# Side-chain replacements in a nanobody designed against RKP

The target was RKP, an E3 ubiquitin-protein ligase from *Arabidopsis thaliana*. The site was a surface of strands and loops bearing charged, polar and hydrophobic side chains.

Target sequence: KLHGDLDVSVSQREGISVVHHGVGPPIVGLEEFSICGDIRIVKPPLVLESLALFSSARANACIWKGKWMYEVALETSGIQQLGWATLACPFTDQKGVGDADDSYAFDGRRVSKWNKEAEPYGQSWVAGDVIGCCIDLNCDEIYFYRNGVSLGAAFTGIRKLGPGFGYYPAISLSQGERCELNFGAYPF

Starting nanobody (VHH): QVQLQESGGGLVQAGGSLRLSCTTSGFIFKHFAFSWFRQAPGEEREFVGAISWSGGETDYADSVKGRFTISRDNAKNTFYLQMNSLKTEDTAVYYCAADRDLEYTSPSEYDYWGQGTQVTVSS

A model of the two together, with the target as the first chain:
Amino acid sequence: KLHGDLDVSVSQREGISVVHHGVGPPIVGLEEFSICGDIRIVKPPLVLESLALFSSARANACIWKGKWMYEVALETSGIQQLGWATLACPFTDQKGVGDADDSYAFDGRRVSKWNKEAEPYGQSWVAGDVIGCCIDLNCDEIYFYRNGVSLGAAFTGIRKLGPGFGYYPAISLSQGERCELNFGAYPF
Amino acid sequence: QVQLQESGGGLVQAGGSLRLSCTTSGFIFKHFAFSWFRQAPGEEREFVGAISWSGGETDYADSVKGRFTISRDNAKNTFYLQMNSLKTEDTAVYYCAADRDLEYTSPSEYDYWGQGTQVTVSS
């Protein structure tokens, strides 16, 4: 389930969810058909490990209005690019979350935020940290938490999309990086 | 398609200077740390020096400190090795390598390599 202010209405047929501020299934997971690279996935809990030099994935749900949060528990402390991307954002073996103008990422290994370019942001991370990844489309901001402590707004005035397009939780992992994703299925 | 290509090698007399270039394509240059390695015949690849993804940190093997300088030019997708006060012991094939995370000193940490350029230092 999605956290935050996301409004959801359920259609008359079981297994169909209509989300007022986004689109997605009642229980959010990864969109496995669109994974770039090579990611080993273990469920439950949802644990990802990149087997390729650089891999990227999106959740199978997005929002275009309201607030949403997900968490990433780091099992390794190398380069991961955690954040938000549109459906159209290109992922390649060289480009991931934050490398195009319609994606935004925090990278605590390099202590930087990414939207085409890097800028200093946040704190270094270590294995065992829990990173909160937050988007607020009412205020057009993206911000992150480390172990429950705010790192401040990373991006303001984020790119708005027309109706029917939204931002997906999205991550990129360097080779051997592992993390556990929580889209709201269990408390933090 | 990721490519790294060294240039600038050649024959030089001891005490002389050369500048090697490593031109890259097929990845986002500013994400990567870069290193130079060298290999003399019959020897393993040896770390020469490295520069961080941001350009703010460099590291050098003891045998080249004070004589070699690494720099990078993100606008040209190129990084360089300036070699001064060359010695005959510097004779080797020089390779550039790239890694997204850190400027490692071990060749086994790198998956992206150039083809090599020969540097020969005559006495």

Residues are numbered sequentially along each chain, not by an antibody scheme. All structures and outcomes were computed rather than measured. Each round made a replacement in the working design, the highest-ranked sequence up to that point.

## Round 1: Ile28Gln

Replacing Ile28 in the nanobody's first binding loop, CDR1, with glutamine left the ranking essentially unchanged. Both side chains lay against target Lys95 and Asp99, so polarity alone appeared to offer little. Isoleucine stayed.

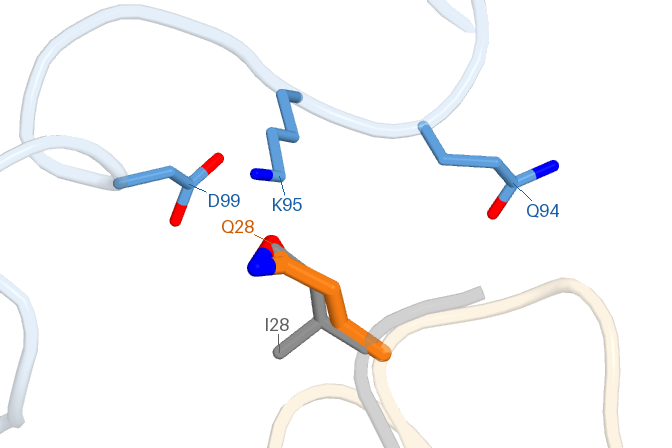
Ile28Gln, with the old side chain in gray, the new one in orange, and target Gln94, Lys95 and Asp99 in blue. Dashes in these pictures mark polar contacts in a single prediction; the text counts only contacts that most of the models share.

## Round 2: Ile28Arg

Ile28Arg ranked lower and was discarded. The variant could not be placed reliably on the target, leaving its contacts unknown. Since isoleucine had touched target Lys95, repulsion between positive charges was a plausible cause.

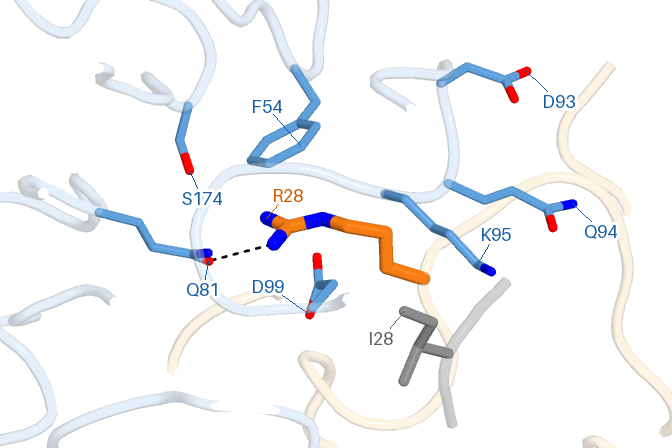
Ile28Arg, shown with target residues including Gln94, Lys95 and Asp99.

## Round 3: Arg100Val

In CDR3, Arg100Val ranked below the working design. Arginine had rested against target Phe54 and Ile79 and hydrogen-bonded to the backbone of Gln94. No dependable pose emerged for the variant, but valine's short, nonpolar side chain could not supply that bond and probably lacked the reach for the packing. Arginine was retained.

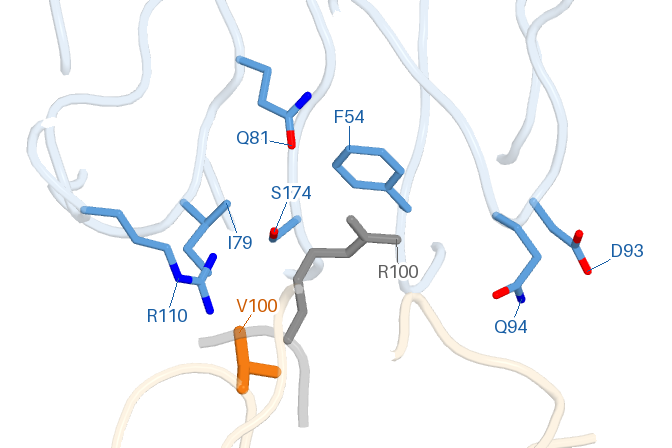
Arg100Val, shown with target residues including Phe54, Ile79 and Gln94.

## Round 4: Ile28Asp

With Ile28Asp, the nanobody ranked far higher. Where isoleucine had offered only packing, aspartate formed a salt bridge with target Lys95 and a backbone hydrogen bond to Gln94, lying against both. These gains apparently outweighed the nearby negative charge of target Asp99 and losses elsewhere, including the salt bridge from binder Lys30 to target Glu117. This variant became the working design.

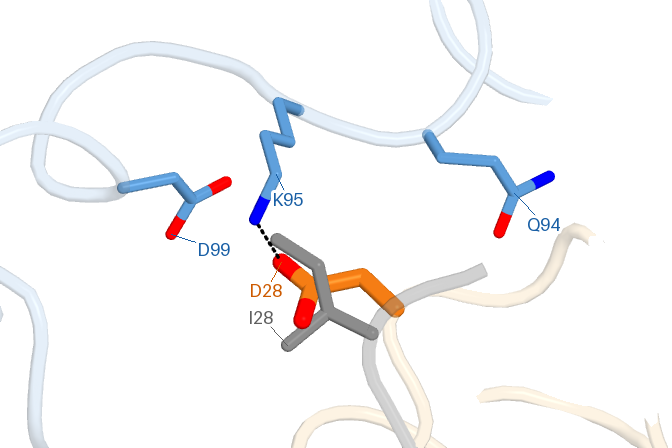
Ile28Asp beside target Gln94, Lys95 and Asp99.

## Round 5: Lys30Trp

The CDR1 replacement Lys30Trp ranked far lower and was dropped. Lysine had fitted against target Trp114 and Glu117, despite the like charge of Lys95 nearby. A rigid indole ring may have suited this space less well than a flexible chain, although the variant's placement was too uncertain to show it.

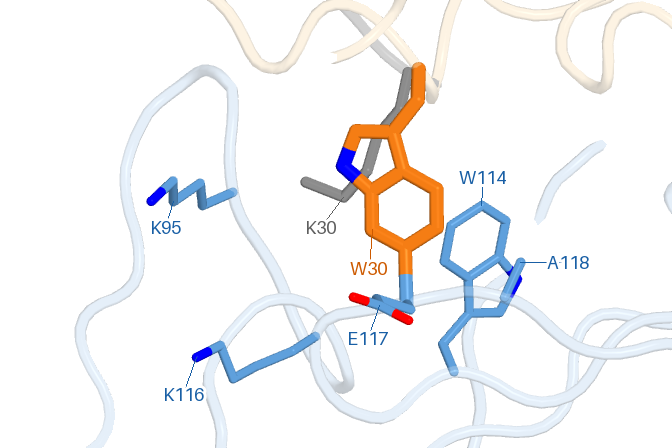
Lys30Trp, shown with target residues including Lys95, Trp114 and Glu117.

## Round 6: Asp101Gly

Asp101Gly, in CDR3, ranked higher and was carried forward. Aspartate's salt bridge with target Arg109 disappeared, and glycine only grazed Ile79 and Arg110. However, binder Arg100 gained a hydrogen bond to target Gln81 and a salt bridge with Asp99, while binder Leu102 met target Ile79. Glycine permits unusual backbone angles and may have let its neighbors settle more favorably.

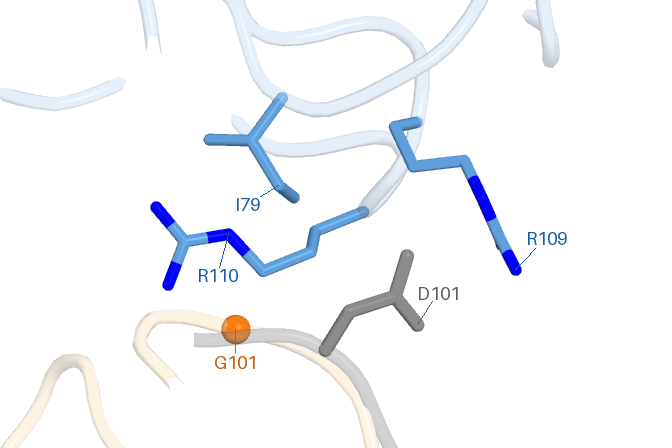
Asp101Gly beside target Ile79, Arg109 and Arg110.

## Round 7: Lys30Trp alongside Gly101

Repeated in the working design that now carried Gly101, Lys30Trp ranked far lower. Tryptophan lay against target Trp114, Lys116 and Glu117, but binder Asp28 lost its backbone hydrogen bond to target Gln94 and its packing against Gln94 and Lys95. The ring seemed to fit at a neighbor's expense, and lysine was kept.

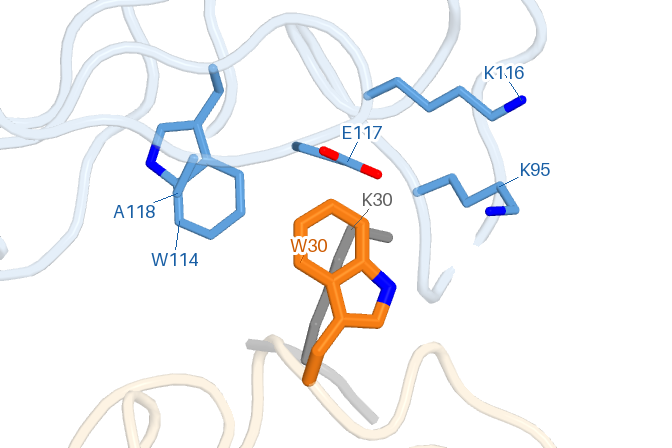
Lys30Trp, shown with target residues including Trp114, Lys116 and Glu117.

## Round 8: His31Asp

The His31Asp variant, altered in CDR1, ranked far below the working design and was set aside. Histidine had hydrogen-bonded to target Asp99 and Arg110 and nestled against Asp99 and Trp114. The new contacts could not be assigned with confidence, but removing the ring and bringing a negative charge toward Asp99 were both likely penalties.

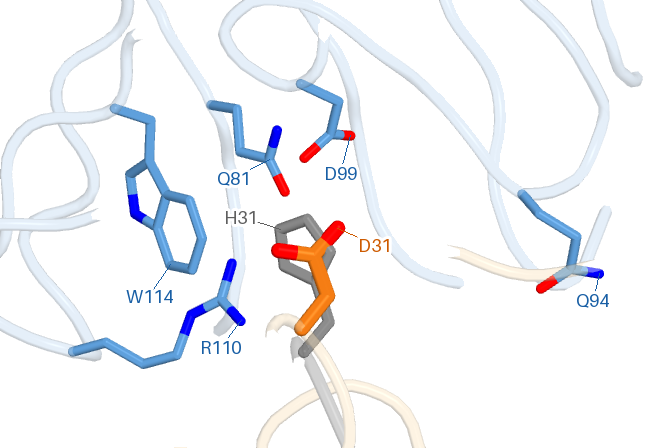
His31Asp, shown with target residues including Asp99, Arg110 and Trp114.

## Round 9: Phe32Leu

Phe32Leu, also in CDR1, ranked about level with the working design and was not adopted. Phenylalanine had only brushed target Gln94, and leucine made no consistent contact, suggesting that the ring contributed little. Backbone hydrogen bonds from binder Asp28 and His31 were also lost, without evident cost.

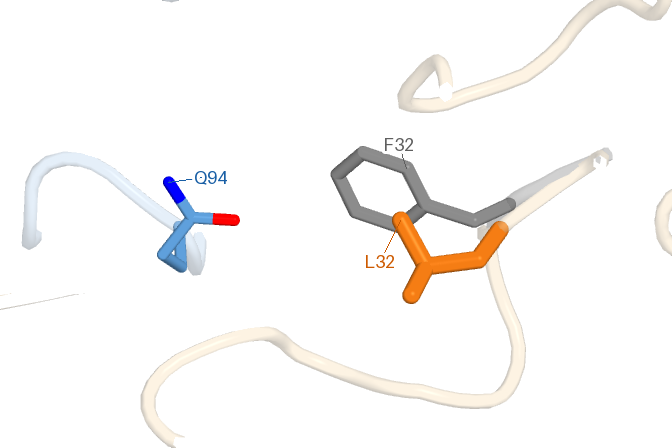
Phe32Leu, shown with target Gln94.

## Round 10: Tyr112Leu

At the end of CDR3, Tyr112Leu lowered the ranking. Tyrosine had leaned on target Leu53, which the smaller leucine scarcely reached. Binder Asp111 also lost contact with Leu53, and binder Asp28 lost its packing against target Gln94. The broad aromatic side chain probably helped seat this edge of the interface, and it was retained.

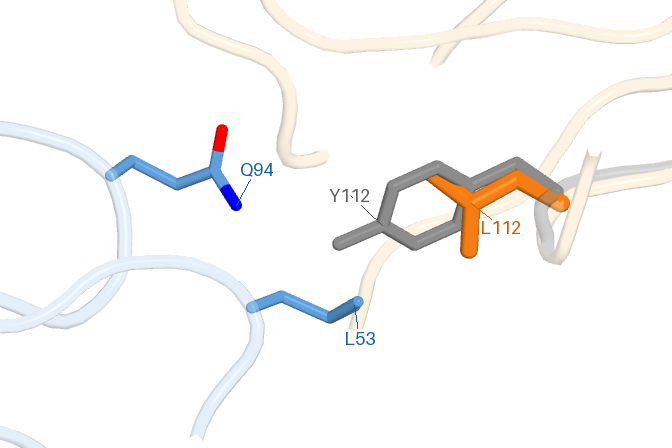
Tyr112Leu, shown with target Leu53 and Gln94.

## Round 11: Phe32Tyr

Phe32Tyr ranked higher and entered the working design. A glancing contact with target Gln94 became steady packing and a hydrogen bond. Tyrosine differs from phenylalanine only by a hydroxyl group, and leucine had made no appreciable difference here, so the added polar group was the likely source of the gain.

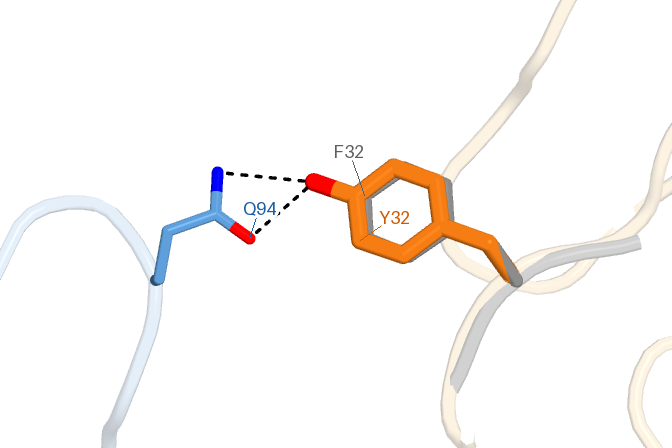
Phe32Tyr, shown with target Gln94.

## Round 12: Asp28Leu

Asp28Leu sent the ranking far lower, and aspartate stayed. The variant had no well-defined pose, but leucine could not have kept the salt bridge with target Lys95. Taken with the isoleucine, glutamine and arginine results, this suggested that position 28 benefited specifically from negative charge.

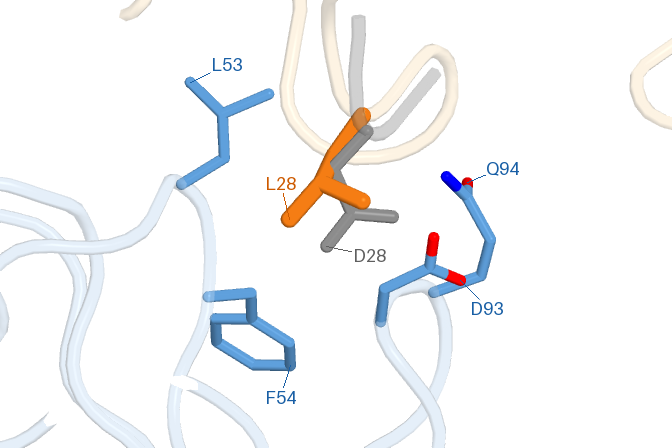
Asp28Leu, with the old binder laid onto the new pose, shown with target Leu53, Phe54, Asp93 and Gln94.

## Round 13: Gly101Asp

The reversion Gly101Asp ranked lower and was rejected. Unlike glycine, aspartate formed a salt bridge with target Arg109, and binder Glu103 gained one too. Meanwhile, binder Arg100 lost its hydrogen bond to target Gln81, and binder Lys30 lost contacts with target Lys116 and Glu117. As in round 6, the effects on other residues seemed to matter more than pairing with Arg109.

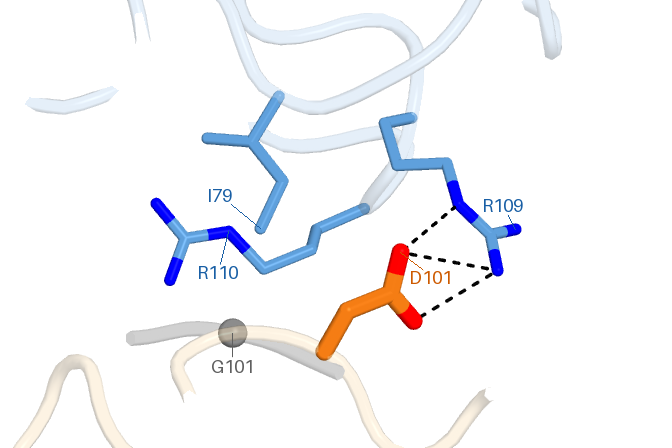
Gly101Asp beside target Ile79, Arg109 and Arg110.

## Round 14: Leu102Glu

Leu102Glu, in CDR3, ranked slightly lower. Leucine's packing against target Ile79 and Arg109 gave way to a salt bridge with Arg109. Charged groups must shed some water to pair, and this pair apparently fell just short of repaying the lost packing. Leucine remained.

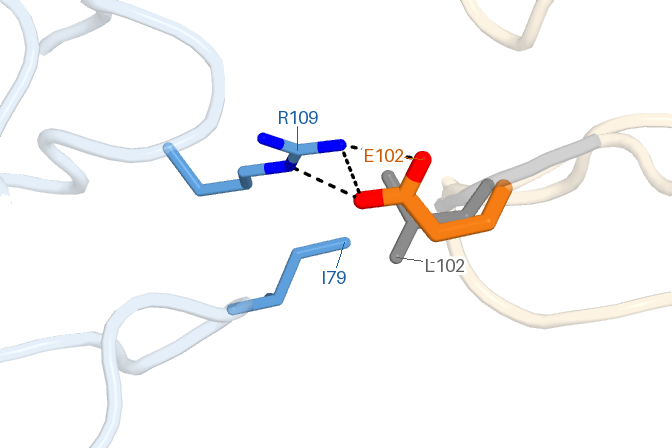
Leu102Glu beside target Ile79 and Arg109.

## Ile28Asp, Phe32Tyr and Asp101Gly together

The best design overall carried Ile28Asp, Phe32Tyr and Asp101Gly. It ranked far higher than the starting nanobody, and its interface was predicted with confidence.

Final sequence: QVQLQESGGGLVQAGGSLRLSCTTSGFDFKHYAFSWFRQAPGEEREFVGAISWSGGETDYADSVKGRFTISRDNAKNTFYLQMNSLKTEDTAVYYCAADRGLEYTSPSEYDYWGQGTQVTVSS

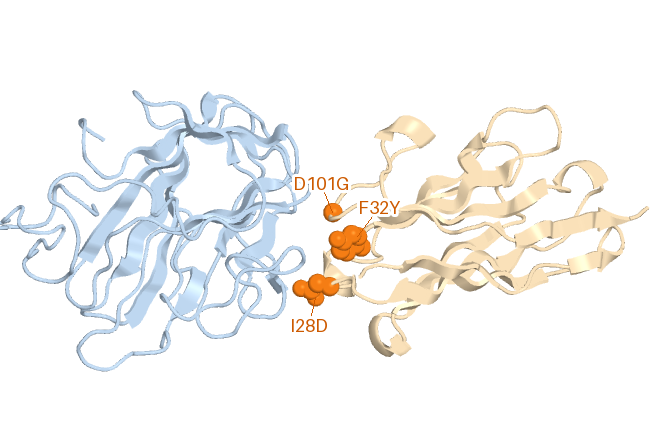
The final complex, with RKP in pale blue, the nanobody in pale orange, and the replacements Ile28Asp, Phe32Tyr and Asp101Gly as orange spheres.

## What the predictions favor against RKP

In CDR1, the predictions favor an acidic side chain at position 28 facing target Lys95, and a hydrogen-bonding tyrosine at 32 facing target Gln94. They also favor keeping flexible Lys30 against target Trp114 and Glu117, and His31 bonded to target Asp99 and Arg110. In CDR2, Trp53 covered target Arg110, Trp114 and Ala118, although no replacement tested its importance.

In CDR3, they favor long, positively charged Arg100 reaching target Phe54, Gln81, Gln94 and Asp99, with glycine beside it at 101. Aromatic Tyr112 suits target Leu53, and hydrophobic Leu102 is slightly preferred over glutamate against target Ile79.

They disfavor hydrophobic or positive side chains in place of Asp28, a bulky ring at 30, aspartate at 31, and smaller aliphatic residues at 100 or 112. Salt bridges to target Arg109 are not expected to help when they cost packing or hydrogen bonds elsewhere.